The binder covers a patch of ribosomal RNA large subunit methyltransferase H, from Clostridia, where the target's N-terminus and a neighbouring strand meet helix ends and the loops that follow them. This surface mixes nonpolar side chains with charged groups and exposed backbone. The binder has 69 residues and approaches it with an N-terminal loop and two helices.

Target sequence: MKCTFLCVGKLKEDYTKKAVADYCTRLSKYCKTDVIEVPESDIAGEGEALLKKLPERCYLIALDLHGRMLDSVEFARLLDREMTRGASHFVFVIGGSDGIASGVTDKADFRLCLSPMTFTHQMTRVILAEQLYRSMKILAGETYHK

Starting binder sequence: VRGWESFTLDELKQSLALYEARRRNPRRERAANAGRASPEQKAEWAEEARLTEEIIAEIRQLIAEKEAQ

The two are predicted to dock like this:
Amino acid sequence: MKCTFLCVGKLKEDYTKKAVADYCTRLSKYCKTDVIEVPESDIAGEGEALLKKLPERCYLIALDLHGRMLDSVEFARLLDREMTRGASHFVFVIGGSDGIASGVTDKADFRLCLSPMTFTHQMTRVILAEQLYRSMKILAGETYHK
Amino acid sequence: VRGWESFTLDELKQSLALYEARRRNPRRERAANAGRASPEQKAEWAEEARLTEEIIAEIRQLIAEKEAQ
């Protein structure tokens, strides 16, 4: 199984770089992980760049403040269900400061809201990487989530 | 399915290990042992187990093909 973080912009803060790298290393026990970054621009240009980077076959999850909120167990169960249905590659799209173009969110198989609070795209990537790791621990029946 | 054919040998082996680990579902096992699983839940779990075995078999076949090259 593969997991891709498809992100607008780069991690600029050292602590976010270290945190994402740490969780991706932990995730590497369960799946192949990678990060694809597209340049920050306007919402239409970002959307076009994101669409160009989408794999042909993936389960697309867009991070969207108007999406559905899940707790950690529900998120793990979403991944488990889709893996059972044959999803081999999950792609998580994280937009820039103005969100994600509708052309991208309309293609999403699931629109996920992490919180009604607003996070930077850098912090969103950290939180998502941690929740993905937590999901793998939940699905394996391993102690991490209490 | 067609997505698995694009994976490298290492990625297939990792995916196989992940799907094999998912065969052991402690949450379902605890619910079944305690008599808390409805017939509908048991049927759903049986179908999920069947689909998981189909995926495992597909990944194993692709590994065997790549190792034979």

All structures and outcomes here are computed predictions for the interface, not measurements. Each step makes one or two substitutions in the template, meaning the best design so far, and is compared with it.

Grafting R22T onto the starting template is predicted to loosen its grip on the target sharply. R22, in binder helix 1, forms a salt bridge with target D80, hydrogen-bonds to the D80 backbone and to T84, and lies against M83. The variant has no reliable pose, plausibly because threonine lacks both the reach and the charge for these contacts. R22 stays.

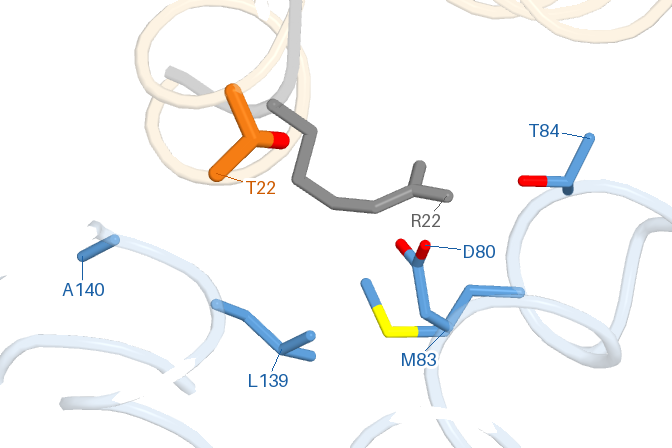
R22T overlaid on the earlier design's pose near target D80, M83 and T84, with the old side chain gray, the new one orange and target residues blue. Each close-up shows one of several predicted models, with close polar atoms joined by dashes; the text goes by what most predictions agree on, which may be fewer bonds.

The predicted affinity conferred by L51D trails that of the template. Both side chains touch target T84 from binder helix 2, so the contact survives but changes character. Leucine offers a nonpolar surface to the threonine methyl group, whereas aspartate probably pays a cost for shedding water there. L51 is retained.

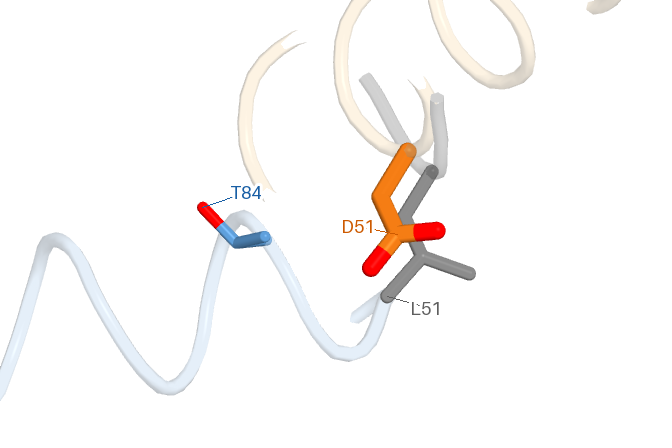
L51D beside target T84.

Once W4M is introduced, the modelled interaction weakens greatly. W4, in the binder's N-terminal loop, rests on target M1 and S88, and with methionine the complex cannot be placed with confidence. A flexible chain may be a poor replacement for a broad, rigid ring. The substitution is dropped.

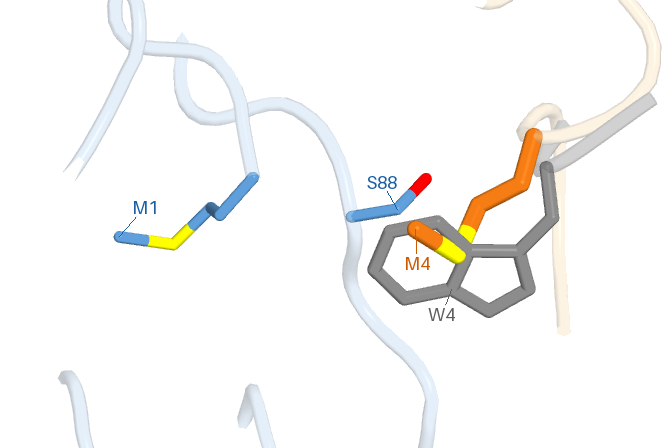
W4M with target M1 and S88.

With E11D and I55K in place, the binder is expected to bind far more loosely. E11, in helix 1, forms a salt bridge with target K2 and touches K32, while I55, in helix 2, meets T84. No dependable pose remains. The shorter acid may miss K2, or lysine may disturb a nonpolar contact, but the pair cannot be separated and neither is kept.

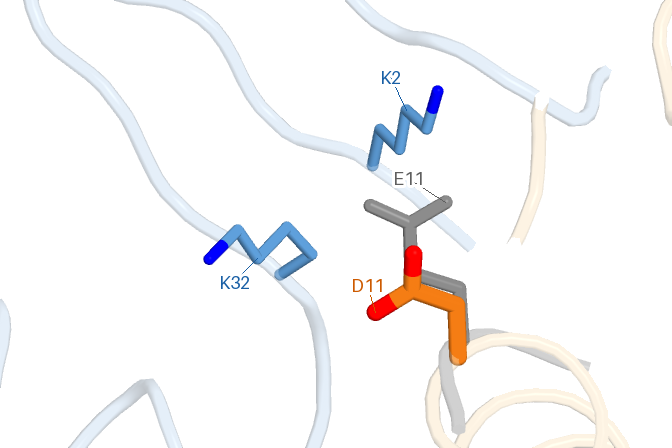
E11D overlaid on the earlier design's pose, with target K2 and K32.

The pair F7L and Q14R is probably much looser than the template, by prediction. The binder's loop residue F7 lies on target M1, K2 and S88, and Q14 in helix 1 hydrogen-bonds to the backbone of target S28 and K32. The variant's position is uncertain. Losing the ring or bringing a positive charge near the target's lysines could each be responsible, and both substitutions are discarded.

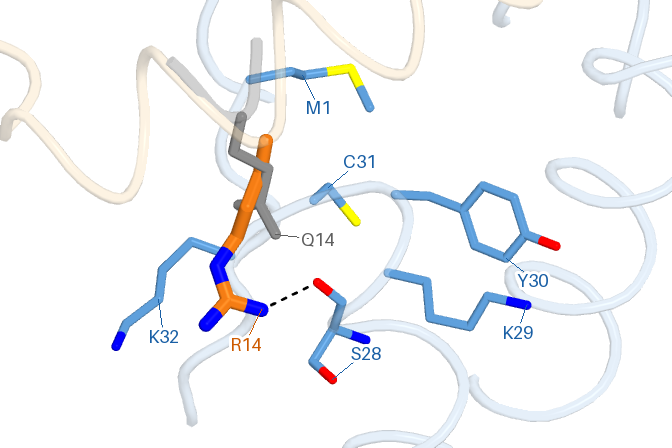
Q14R near target S28, K29, Y30, C31 and K32.

Bearing V1M, the binder is predicted to bind more strongly. Neither valine nor methionine at the tip of its loop makes steady contact with the target, so direct contacts do not explain the gain. Elsewhere, binder Q14 picks up target K29, R22 picks up L139, and the like-charge approach to target R77 passes from binder R27 to R28. This variant becomes the template.

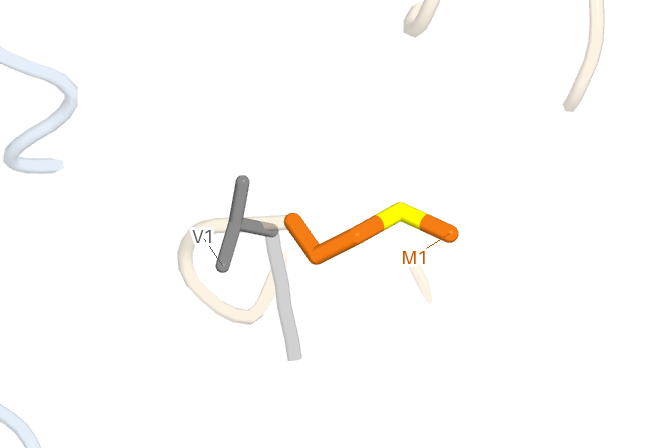
V1M, with no target residue close enough to be drawn.

Grafting W4Y and E29F onto the template improves its predicted grip. Binder Y4 keeps the contacts with target M1 and S88. In helix 1, E29 has no steady partner, but F29 lies against target V73, A76, R77, D80, I138 and L139, and its backbone hydrogen-bonds to R77. Binder R28 also gains a salt bridge with D80. The newly covered surface is a plausible source of the gain, although this step does not separate the substitutions. Both are carried forward.

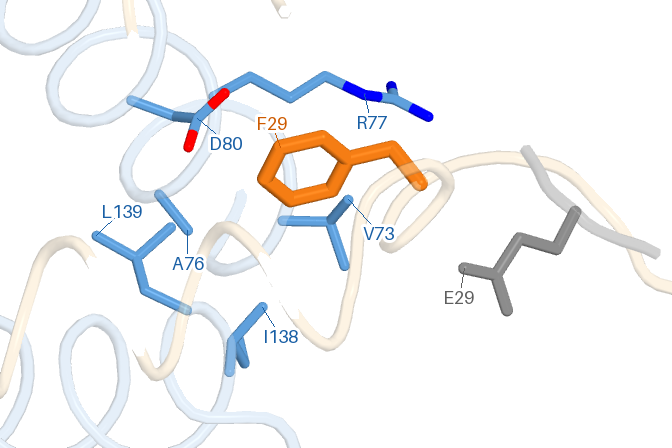
E29F with target V73, A76, R77, D80, I138 and L139, the old binder overlaid on the new pose.

The computed affinity conferred by Q61R roughly equals that of the template. This helix 2 position has no lasting target contact with either side chain. Binder N25 gains hydrogen bonds to the backbone of target I138 and L139, without evident benefit, and the template is unchanged.

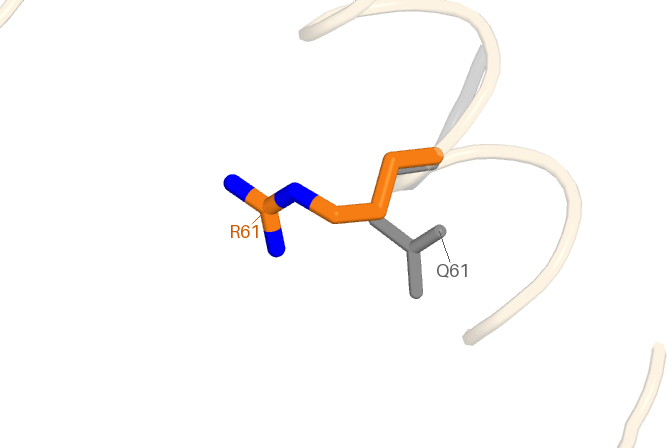
Q61R, with no target residue near enough to be shown.

Once R22M and R28M are introduced, the predicted interaction weakens sharply. Both helix 1 arginines form salt bridges with target D80 and touch L139, and without them no trustworthy pose emerges. Methionine keeps much of their length but cannot pair with an acid. The result agrees with R22T, although the share due to R28M is unknown. Both arginines stay.

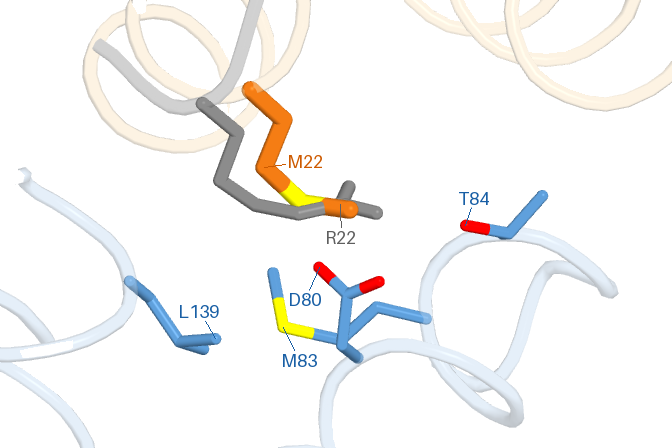
R22M overlaid on the earlier design's pose, with target D80, M83, T84 and L139.

With Y4W and P26H in place, the binder is modelled to bind more tightly. The restored tryptophan contacts target M1 and S88, as tyrosine does. In helix 1, P26 has no steady contact, whereas H26 hydrogen-bonds to target D80, and removing proline may also ease the helix. Binder R28 loses its salt bridge with D80, while E11 regains one with K2 and N25 bonds to the I138 backbone. This variant is the new template.

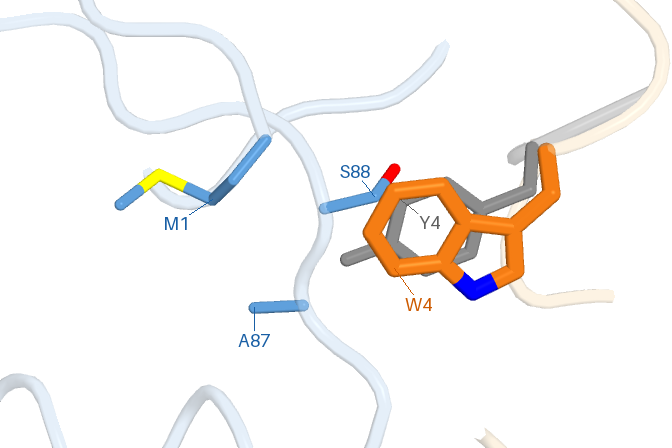
Y4W with target M1, A87 and S88.

In prediction, W4Y alone is probably indistinguishable from the template. Either ring covers target M1 and S88, although with tyrosine the salt bridge from binder E11 to target K2 lapses. This points to P26H as the source of the preceding gain and, less directly, to E29F as the source of the one before it. W4 is retained.

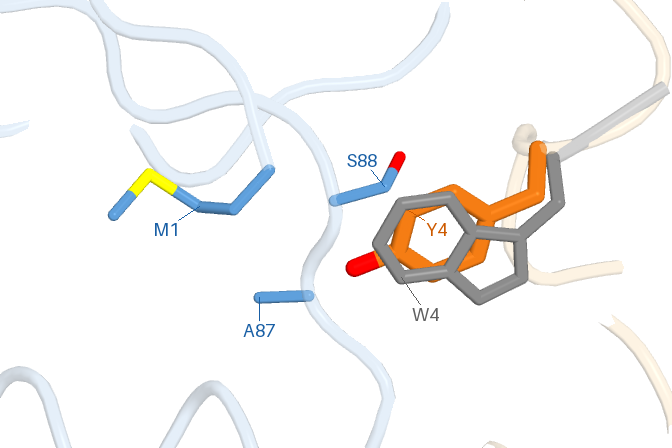
W4Y with target M1, A87 and S88.

Bearing F7N and E11W, the binder is predicted to bind far less strongly. The pair removes both the ring lying on target M1, K2 and S88 and the acid paired with K2, and the model finds no convincing placement. Either loss may matter, as may the added bulk at binder position 11. Neither substitution is kept.

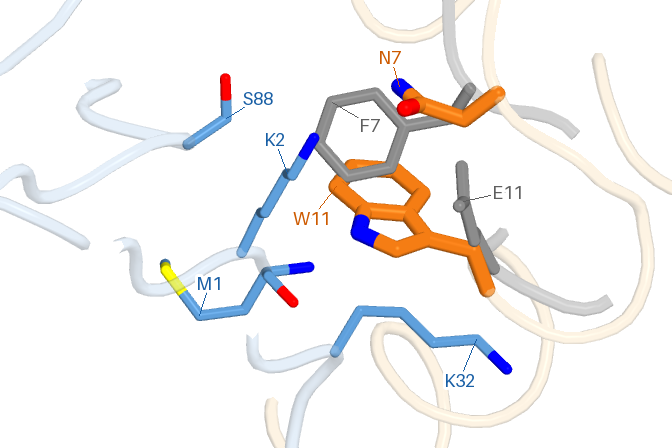
F7N and E11W with target M1, K2, K32 and S88.

Grafting Q14M onto the template leaves its predicted grip about the same. Binder Q14 hydrogen-bonds to the backbone of target S28, C31 and K32, whereas methionine simply lies against K29, Y30 and C31. Nonpolar contact from a side chain of similar length appears to compensate for the lost bonds. Q14 stays.

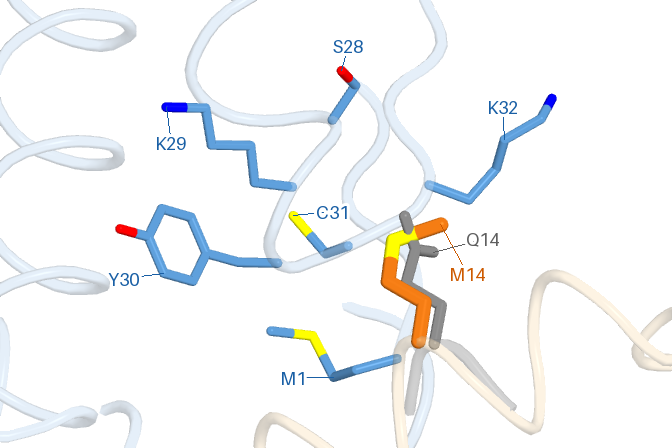
Q14M with target S28, K29, Y30, C31 and K32.

The modelled affinity conferred by F7W falls short of the template's. W7 still touches target M1, K2 and S88, but the binder's W4 loses its contact with target M1. The larger ring may crowd its neighbour on this shared surface, and F7 is kept.

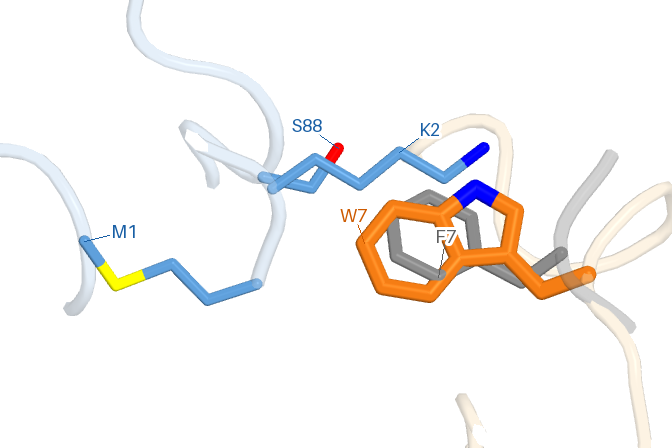
F7W with target M1, K2 and S88.

Once F7Y and E11K are introduced, the computed interaction becomes much weaker. Binder position 11 now carries a positive charge where the template meets target K2 and K32, and position 7 gains a hydroxyl. The pose is no longer reliable. Charge repulsion is a reasonable explanation, but the tyrosine may contribute, and the pair is rejected.

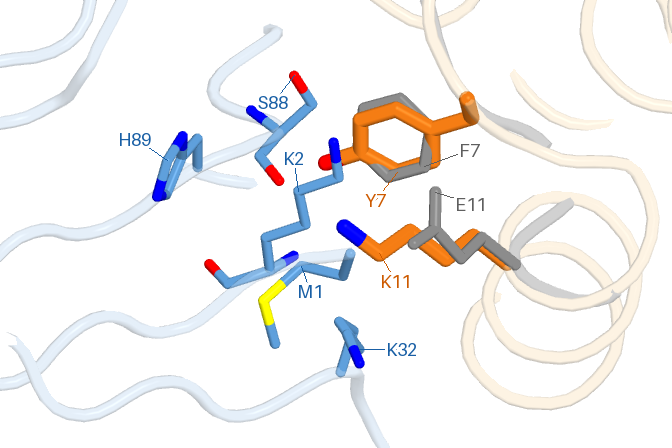
F7Y and E11K overlaid on the earlier design's pose, with target M1, K2, K32, S88 and H89.

With L18F in place, the binder is expected to bind much as before. L18, in helix 1, sits in a hydrophobic cluster of target M1, Y30, M83 and M136. Phenylalanine keeps these contacts and extends to L139, suggesting that the site has room for extra bulk but does not reward it. The template keeps leucine.

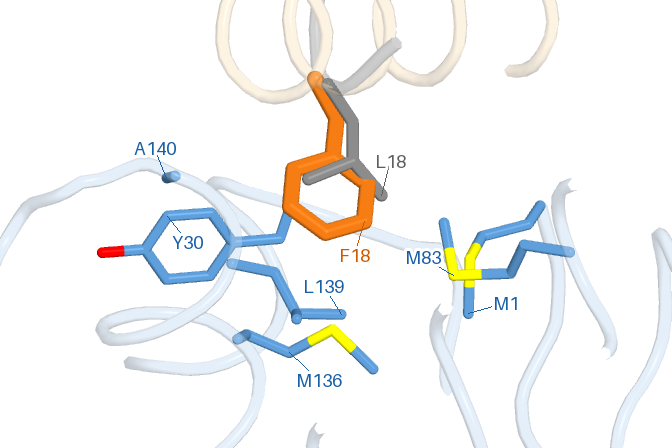
L18F among target M1, Y30, M83, M136 and L139.

L18M is, by prediction, probably on a par with the template. Methionine keeps target Y30 and M136 and exchanges M1 and M83 for L139 and A140. The cluster seems to accept sizeable nonpolar side chains of different shapes, and the template is again unchanged.

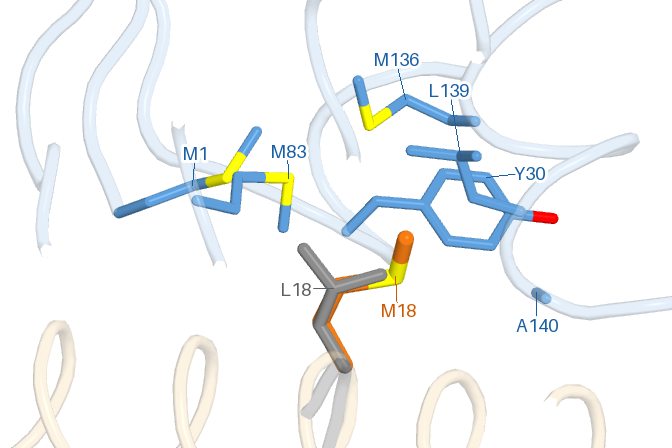
L18M among target M1, Y30, M83, M136, L139 and A140.

Bearing F7Q, the binder is predicted to bind less strongly. Glutamine hydrogen-bonds to the backbone of target M1 but gives up the ring's packing against M1, K2 and S88, and binder E11 loses its salt bridge with K2. The polar contact apparently does not repay these losses, so F7 remains.

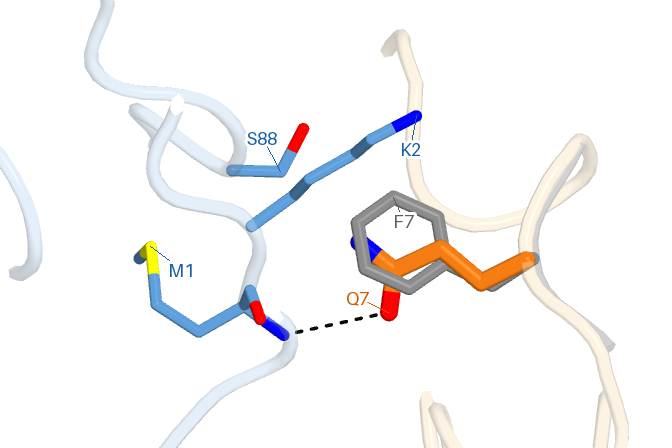
F7Q with target M1, K2 and S88.

Grafting L18S onto the template loosens its predicted grip greatly. Serine only grazes target Y30 and M83 and no longer reaches M1 or M136. A small polar side chain probably leaves the cluster unfilled, and a new salt bridge from binder E11 to target K32 does not compensate. The substitution is dropped.

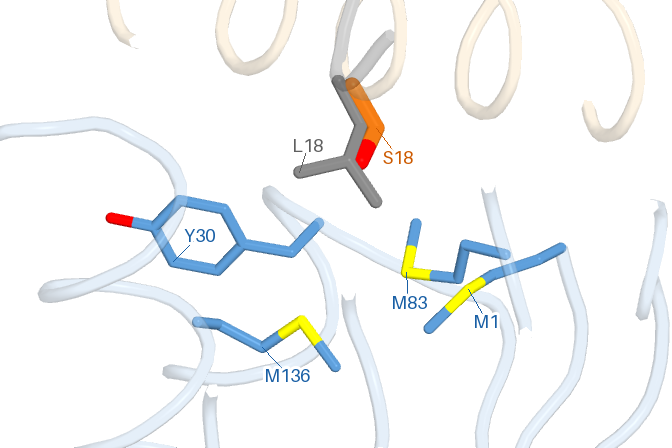
L18S with target M1, Y30, M83 and M136.

The best design overall is the template formed by Y4W and P26H. It differs from the start by V1M, P26H and E29F, has a confidently modelled interface, and is predicted to bind far more strongly.

Final binder sequence: MRGWESFTLDELKQSLALYEARRRNHRRFRAANAGRASPEQKAEWAEEARLTEEIIAEIRQLIAEKEAQ

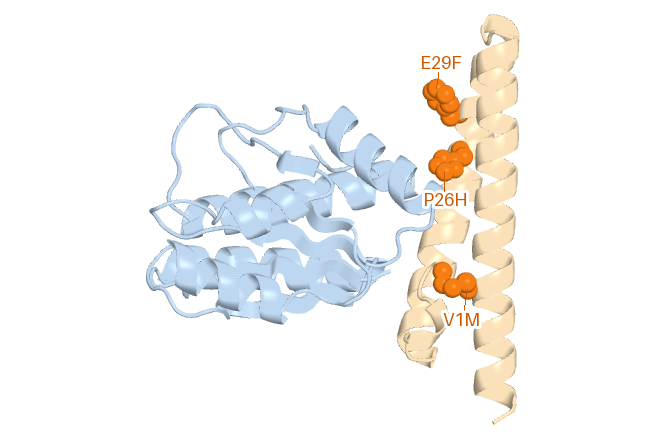
The final complex, with the target pale blue, the binder pale orange and the side chains that differ from the start as orange spheres.

The predictions favor an interface carried by the binder's N-terminal loop and helix 1. Over target M1, K2 and S88, they favor an aromatic ring at binder position 4, either tryptophan or tyrosine, and phenylalanine at position 7. Position 18 needs a sizeable hydrophobic side chain against target Y30 and M136, with leucine, phenylalanine and methionine about equal. Target D80 is best met by arginine at position 22, supported by histidine at 26. Position 14 accepts glutamine or methionine. Glutamate at 11, facing the target's lysines, and isoleucine at 55, facing T84, are the cautious choices, though both are changed only in paired substitutions. Methionine at 1 and phenylalanine at 29 accompany predicted gains, but neither is among the final model's steady contacts, so their roles are less certain.

The same predictions argue against methionine at binder position 4, tryptophan or glutamine at 7, a small polar residue at 18, loss of the arginine at 22, and an acid in place of the leucine at 51. More tentatively, they disfavor positive charge at 11 or 14, close to the target's K2 and K32.